# Side-chain requirements of a nanobody against a UBP-type domain-containing protein

The nanobody covers a surface of the target, a UBP-type domain-containing protein, that is built mostly from loops, with a few strand residues and a helix near the C-terminus. Charged and aromatic side chains mingle there beside a proline-rich stretch. Nothing here comes from experiment: all structures and binding effects are computational predictions.

Target sequence: MTSDTGIDPTVPPSGTGCVECDAADGWWFHLRRCASCGHVGCCDSSPGQHATGHYRSTGHPVVQSFEPGEEWYWDYATSEVRESGPELAPPGSHPADQPSPGPAGRVPADWASTLHR

Starting nanobody: QVQLQESGGGLVQPGGSLRLSCAASGFRLRRHENYWVRQAPEKGLEWVSTIRGRRGPTYYKDSVKGRFTVSRDNAKNTLYLQMNSLKPEDAAQYYCATMIDFGPADDFYRGQGTQVTVSS

The predicted pose of the binder on its target:
Amino acid sequence: MTSDTGIDPTVPPSGTGCVECDAADGWWFHLRRCASCGHVGCCDSSPGQHATGHYRSTGHPVVQSFEPGEEWYWDYATSEVRESGPELAPPGSHPADQPSPGPAGRVPADWASTLHR
Amino acid sequence: QVQLQESGGGLVQPGGSLRLSCAASGFRLRRHENYWVRQAPEKGLEWVSTIRGRRGPTYYKDSVKGRFTVSRDNAKNTLYLQMNSLKPEDAAQYYCATMIDFGPADDFYRGQGTQVTVSS
């Protein structure tokens, strides 16, 4: 139901990295997990912006941060952050020893120079 | 309003130690991803260290691992970088920074920096 805000807590994430980046040898800053289907995609600060692309192609409106220690949700349809929601099927994040940006071996050596105000 | 203010830089001999501080206001450091970055003259920003979230997983650039320690005092809302066994290549303007990972994109904030000079 749309009143459930596009969340299916039984669906596990697709993996530990951005689906599209892994297929294209890309890299990401941070990861988002689709709360409807478990698609893991990269954030809008990442070159690929694949989490937003997933929303645009599927209409699934809600993502959760897939970063360790972060539990907030983003609702693309309302442009609102939610600080809480139902527990989603594990794992709740990529592994803590996986770096951000990531993955190891695909991140440009000068990635910090791309940070802007 | 988000503010970050670094302090603790100075002149130190090779092998010496410094402790940098970064006082934060307008937000809670523990809710976000906190960094130390540095910039030597005519070079880009270089990542040094990260501490993430409430649990505080820490990460380091390989060349500083074992010599530098990032930490955070949540009560004082202050980030620290303990720098030991300093080398001439560590000389740089050091910035604390916070990535506010909240929404579809990240908001990046940094302070004005504090200078670390290592005399030969």

Numbering is sequential along each chain and follows no antibody scheme. Each step alters the best design so far, the incumbent, and is compared with it.

## Step 1. E33D and A105D

Together, E33D in CDR1 and A105D in CDR3 improve predicted binding, and the pair is carried forward. The shorter D33 gives up packing against target H30, keeps the hydrogen bond to it and adds one to target S100. Where A105 only rested against target D44, D105 also hydrogen-bonds to the side chain and backbone of target S45 and forms a salt bridge with target R117.

Binder R52 gains contacts along target Q98 to S100, while binder Y59 loses its bond to the backbone of target A96. The added polar contacts plausibly help, but neither change can be credited alone.

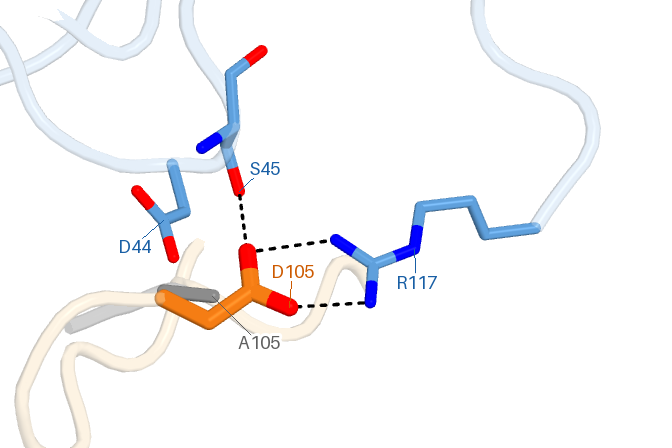
A105D beside target D44, S45 and R117, with the old side chain in gray, the new one in orange and target residues in blue. Only one of the repeated predictions is pictured each time, with dashes for its possible hydrogen bonds; the discussion ignores those that don't recur across predictions.

## Step 2. P104N

P104N in CDR3 leaves predicted binding essentially unchanged, so the incumbent stays. The proline lies against target W74 and Y76, and its backbone hydrogen-bonds to that of target D44. Asparagine retains both aromatic contacts and bonds to D44 through its side chain instead, which may be an even exchange.

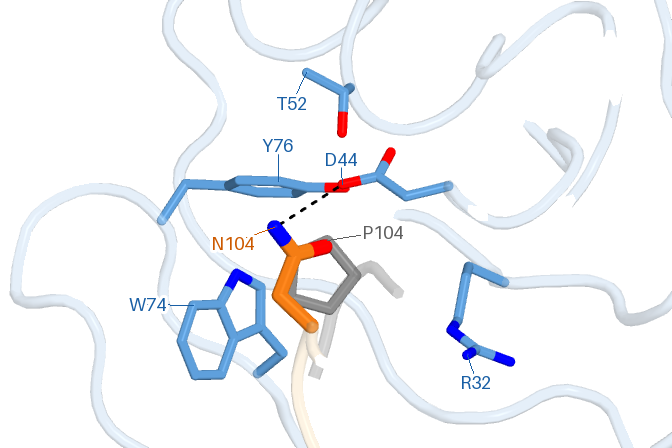
P104N with target R32, D44, T52, W74 and Y76.

## Step 3. R55G

With R55G in CDR2, the design ranks better and becomes the incumbent. Arginine lay against target A96, whereas glycine makes no lasting contact. Binder R54 now meets target G69, and the backbone of binder D105 bonds to target R32. Glycine's conformational freedom may let CDR2 settle more comfortably, so the benefit is probably indirect.

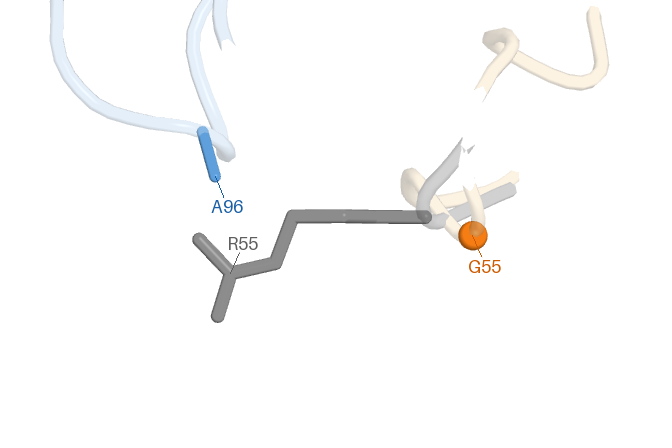
R55G beside target A96.

## Step 4. Y109D

Predicted affinity decreases sharply with Y109D in CDR3. Neither residue holds a steady contact with the target. Binder R31 gains a salt bridge with target E83 and binder D105 loses its backbone bond to target R32, but these shifts hardly explain so large a fall. The tyrosine may support the nanobody's own loop structure.

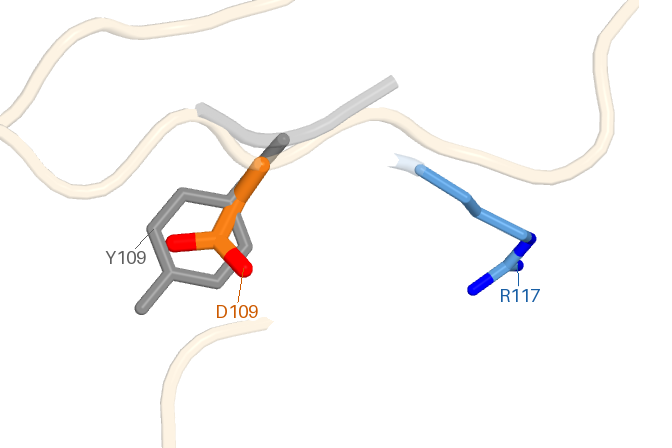
Y109D shown with target R117.

## Step 5. R54A and F108Y

Combining R54A in CDR2 with F108Y in CDR3 gives about the same rank, and neither is kept. Alanine gives up the arginine's contacts with target G69 and E70. Tyrosine preserves the phenylalanine's contact with target L115 and extends to H116 and R117. A loss and a gain may cancel, or both changes may matter little.

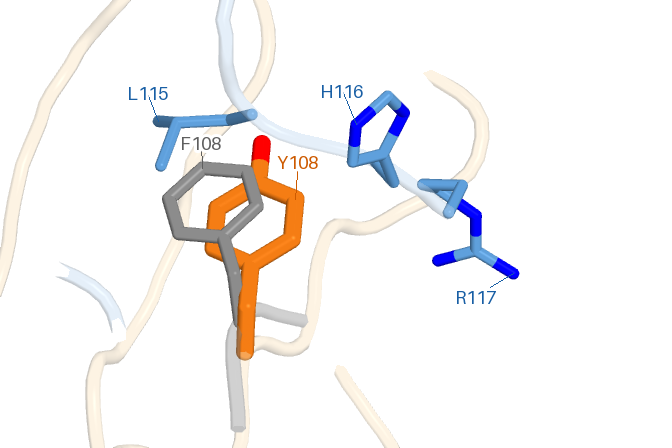
F108Y with target L115, H116 and R117.

## Step 6. P104Y

The P104Y variant ranks worse. The large ring touches target R32, D44, W72, W74 and Y76 and hydrogen-bonds to Y76, but the backbone bond to D44 disappears. Binder G103 and D105 also lose their backbone bonds to target R32. The extra packing seems to come at the cost of the loop's main-chain fit.

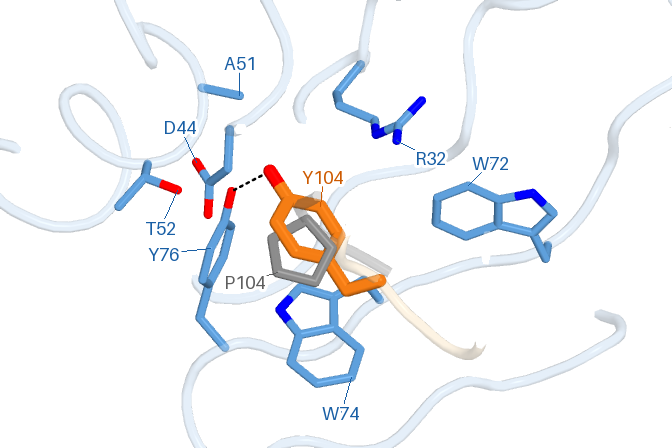
P104Y among target R32, D44, W72, W74 and Y76.

## Step 7. D106Y

D106Y in CDR3 reduces predicted binding. The aspartate lay against target H30 and S45, hydrogen-bonded to H30, paired with target R32 and bonded through its backbone to S45. Tyrosine keeps only the packing against S45, although binder D101 picks up a bond to H30. A rigid aromatic ring is probably too bulky to sit well here.

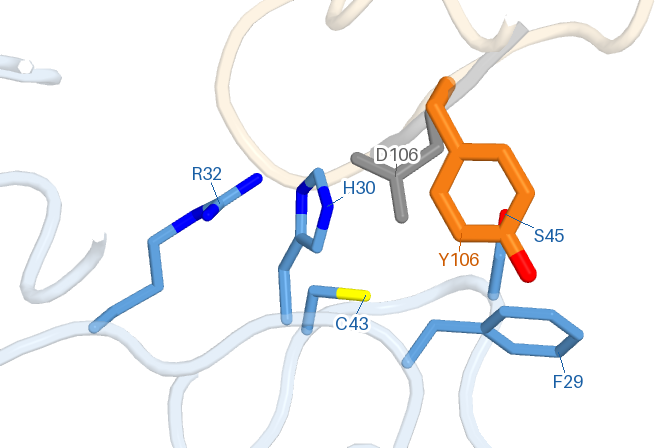
D106Y with target F29, H30, R32, C43 and S45.

## Step 8. D101K

Reversing a CDR3 charge with D101K makes the nanobody far less likely to bind, by the model. Lysine still touches target H30, reaches target W72 and removes the close approach of like charges at target E70. However, the salt bridge with target R32 is gone, as is the bond from binder Y35 to the backbone of target S100. Complementing R32 appears to matter much more than avoiding E70.

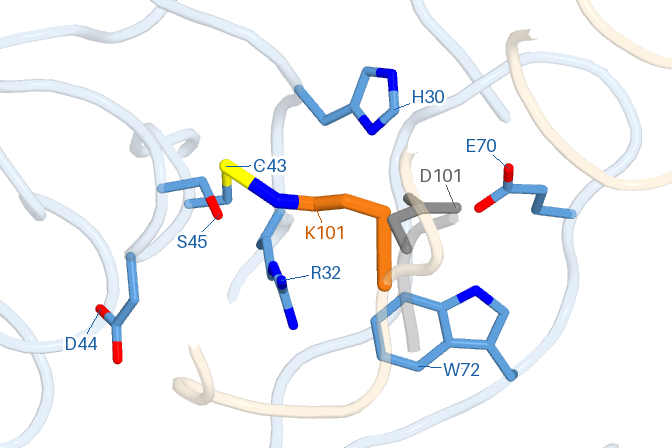
D101K among target residues including H30, R32, E70 and W72.

## Step 9. R54S

Predicted affinity decreases with R54S. Serine hydrogen-bonds to the backbone of target P68 but loses the arginine's packing on target G69 and E70. A long, positive side chain may suit this acidic loop better. If so, F108Y may have offset a cost of R54A in step 5, though alanine was not tested alone.

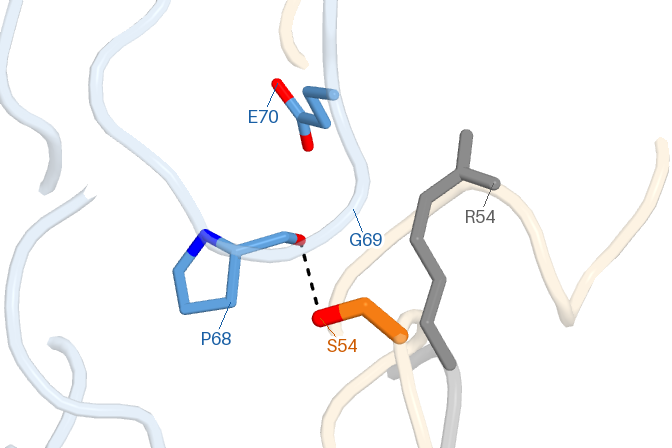
R54S beside target P68, G69 and E70.

## Step 10. Y109Q

Y109Q ranks far worse than the incumbent. Glutamine, like tyrosine, has no stable target partner, and a new hydrogen bond from binder D106 to target S45 offers no explanation. Since a neutral replacement shares the outcome of aspartate, charge alone is an unlikely cause. Loss of the ring's support within the nanobody would fit both results.

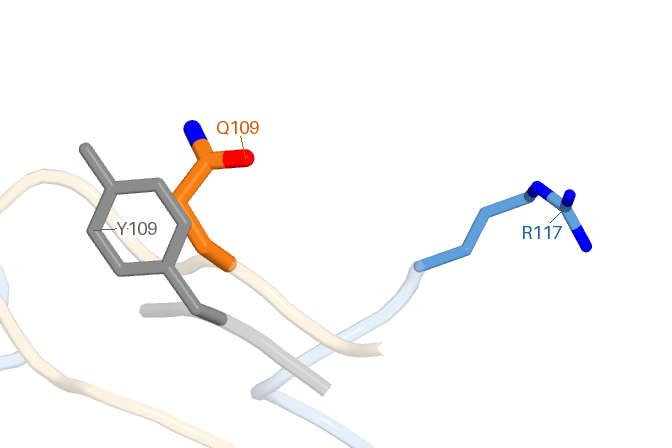
Y109Q shown with target R117.

## Step 11. P104L

With P104L, predicted binding is reduced. Leucine maintains contact with target W74 and Y76 but forms no hydrogen bond to target D44, and the backbones of binder G103 and D105 release target R32. Tyrosine shares these losses, whereas the tolerated asparagine retains a bond to D44 and leaves those to R32 intact. Hydrophobic contact alone therefore seems insufficient.

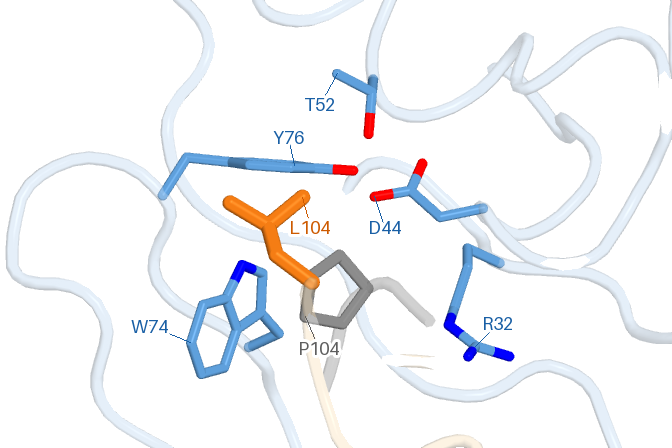
P104L with target R32, D44, T52, W74 and Y76.

## Step 12. G103Y

Introducing G103Y in CDR3 yields a design that ranks worse. The ring lies against target W72 and W74, but the glycine's backbone bond to target R32 is lost. So are the backbone bonds from binder P104 to target D44 and from binder D105 to R32. Again, added bulk appears to displace a closely fitted stretch of main chain.

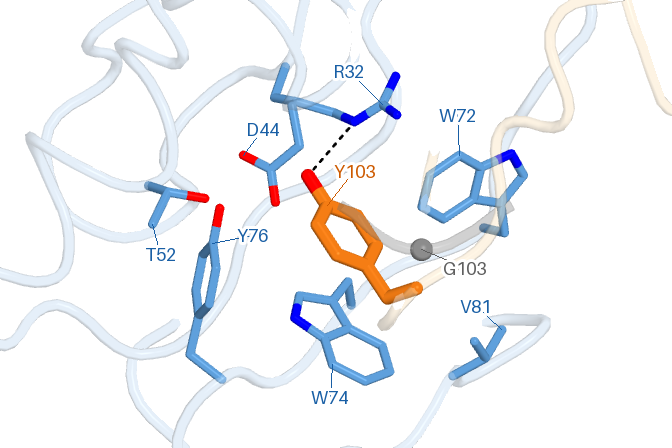
G103Y among target residues including R32, D44, W72 and W74.

## Step 13. Y59V

Y59V in CDR2 lowers predicted affinity. Tyrosine hydrogen-bonds to the backbone of target D97 and rests on target P99, a common pairing of aromatic ring and proline. Valine sustains neither contact, presumably because it is too short and has no polar group.

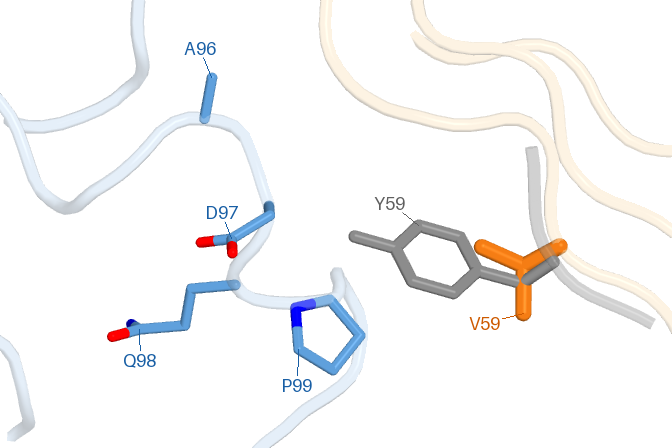
Y59V beside target A96, D97, Q98 and P99.

## Step 14. D106L

Predicted affinity increases greatly with D106L, which is carried forward. Leucine forgoes the salt bridge with target R32 and the hydrogen bond to target H30. It keeps the packing on H30 and target S45 and the backbone bond to S45, and newly reaches target F29 and C43. Binder D101 now bonds to H30, while binder M99 shifts from H30 to target W111 and L115.

The site probably favors a nonpolar side chain of moderate size, especially as D101 already supplies R32 with a countercharge. Unlike tyrosine, leucine reaches F29 and C43 and preserves the backbone bond.

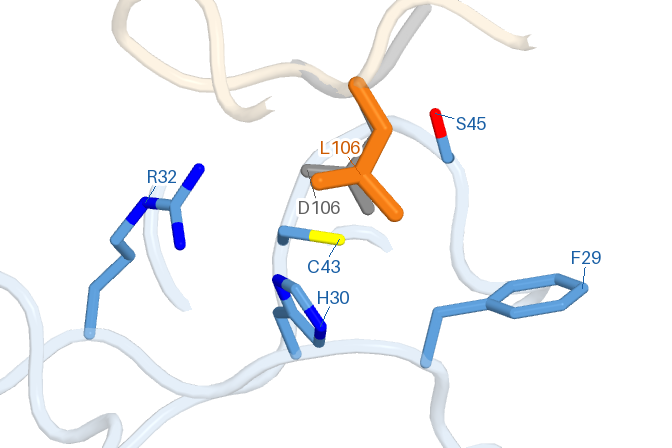
D106L with target F29, H30, R32, C43 and S45.

## Step 15. Y35T

After Y35T in CDR1, the model finds binding less likely. Tyrosine hydrogen-bonds to the backbone of target S100 and packs against target W111, while threonine only grazes W111. Binder M99 also loses target W111 and L115, and binder L45 loses its backbone bond to target S113. The tyrosine may help seat the target's helix against the nanobody.

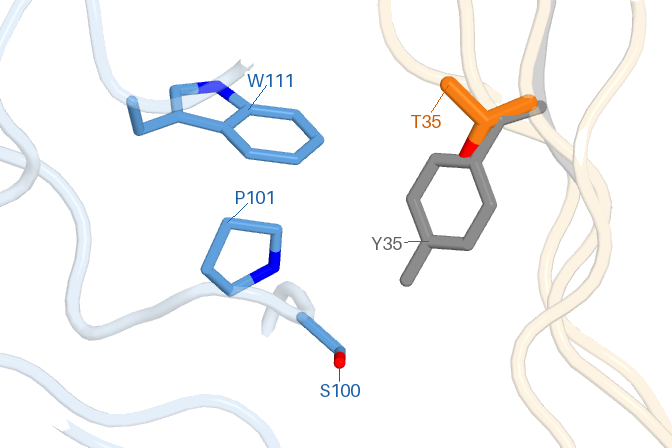
Y35T with target S100, P101 and W111.

## Step 16. R31K

R31K in CDR1 makes no appreciable difference to predicted binding and is not retained. Arginine only brushes target E70, and lysine has no persistent contact. Binder M99 loses its contact with target L115 at no evident cost. The result fits a conservative change at the rim of the interface.

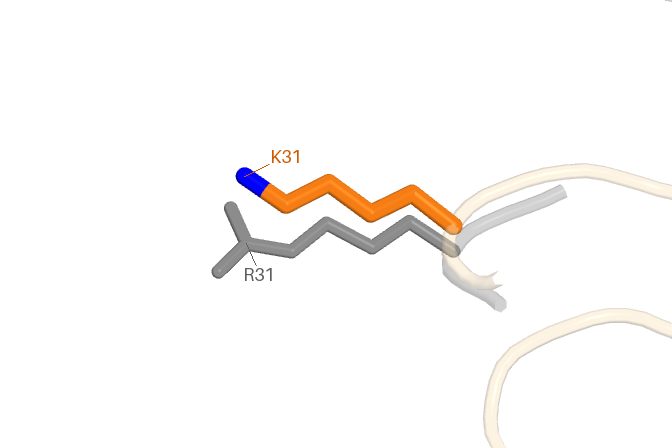
R31K, with no target residue near enough to be drawn.

## The best design and what the target favors

The best design is the incumbent from step 14. It carries E33D, R55G, A105D and D106L, ranks far better than the start and has a confidently predicted interface.

Its sequence: QVQLQESGGGLVQPGGSLRLSCAASGFRLRRHDNYWVRQAPEKGLEWVSTIRGRGGPTYYKDSVKGRFTVSRDNAKNTLYLQMNSLKPEDAAQYYCATMIDFGPDLDFYRGQGTQVTVSS

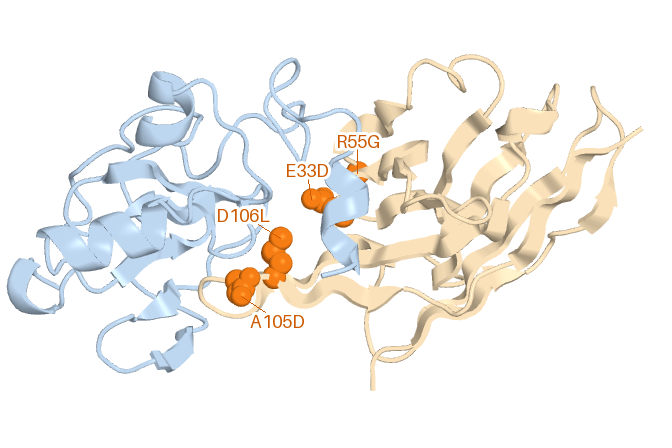
The whole final complex, with the target in pale blue, the binder in pale orange and side chains that differ from the start as orange spheres.

The predictions favor a CDR3 whose main chain fits closely against target R32, D44 and S45. In the binder, this means an acidic residue at 101 to pair with R32, glycine at 103, proline or asparagine at 104, and leucine at 106 against target F29 and C43. Aspartates at binder positions 33 and 105 are favored as a pair.

Around this core, binder Y35, W47, M99 and F108 cover target W111 and L115, while binder R52 and Y59 hold the proline-rich loop. Tyrosine is preferred to the smaller residues tried at 35 and 59. In CDR2, arginine ranks above serine at 54, and glycine above arginine at 55.

The predictions disfavor lysine at binder position 101, tyrosine at 103, 104 or 106, and leucine at 104. Extra packing does not appear to repay broken backbone hydrogen bonds. They also strongly favor keeping binder Y109, even though it makes no steady contact with the target.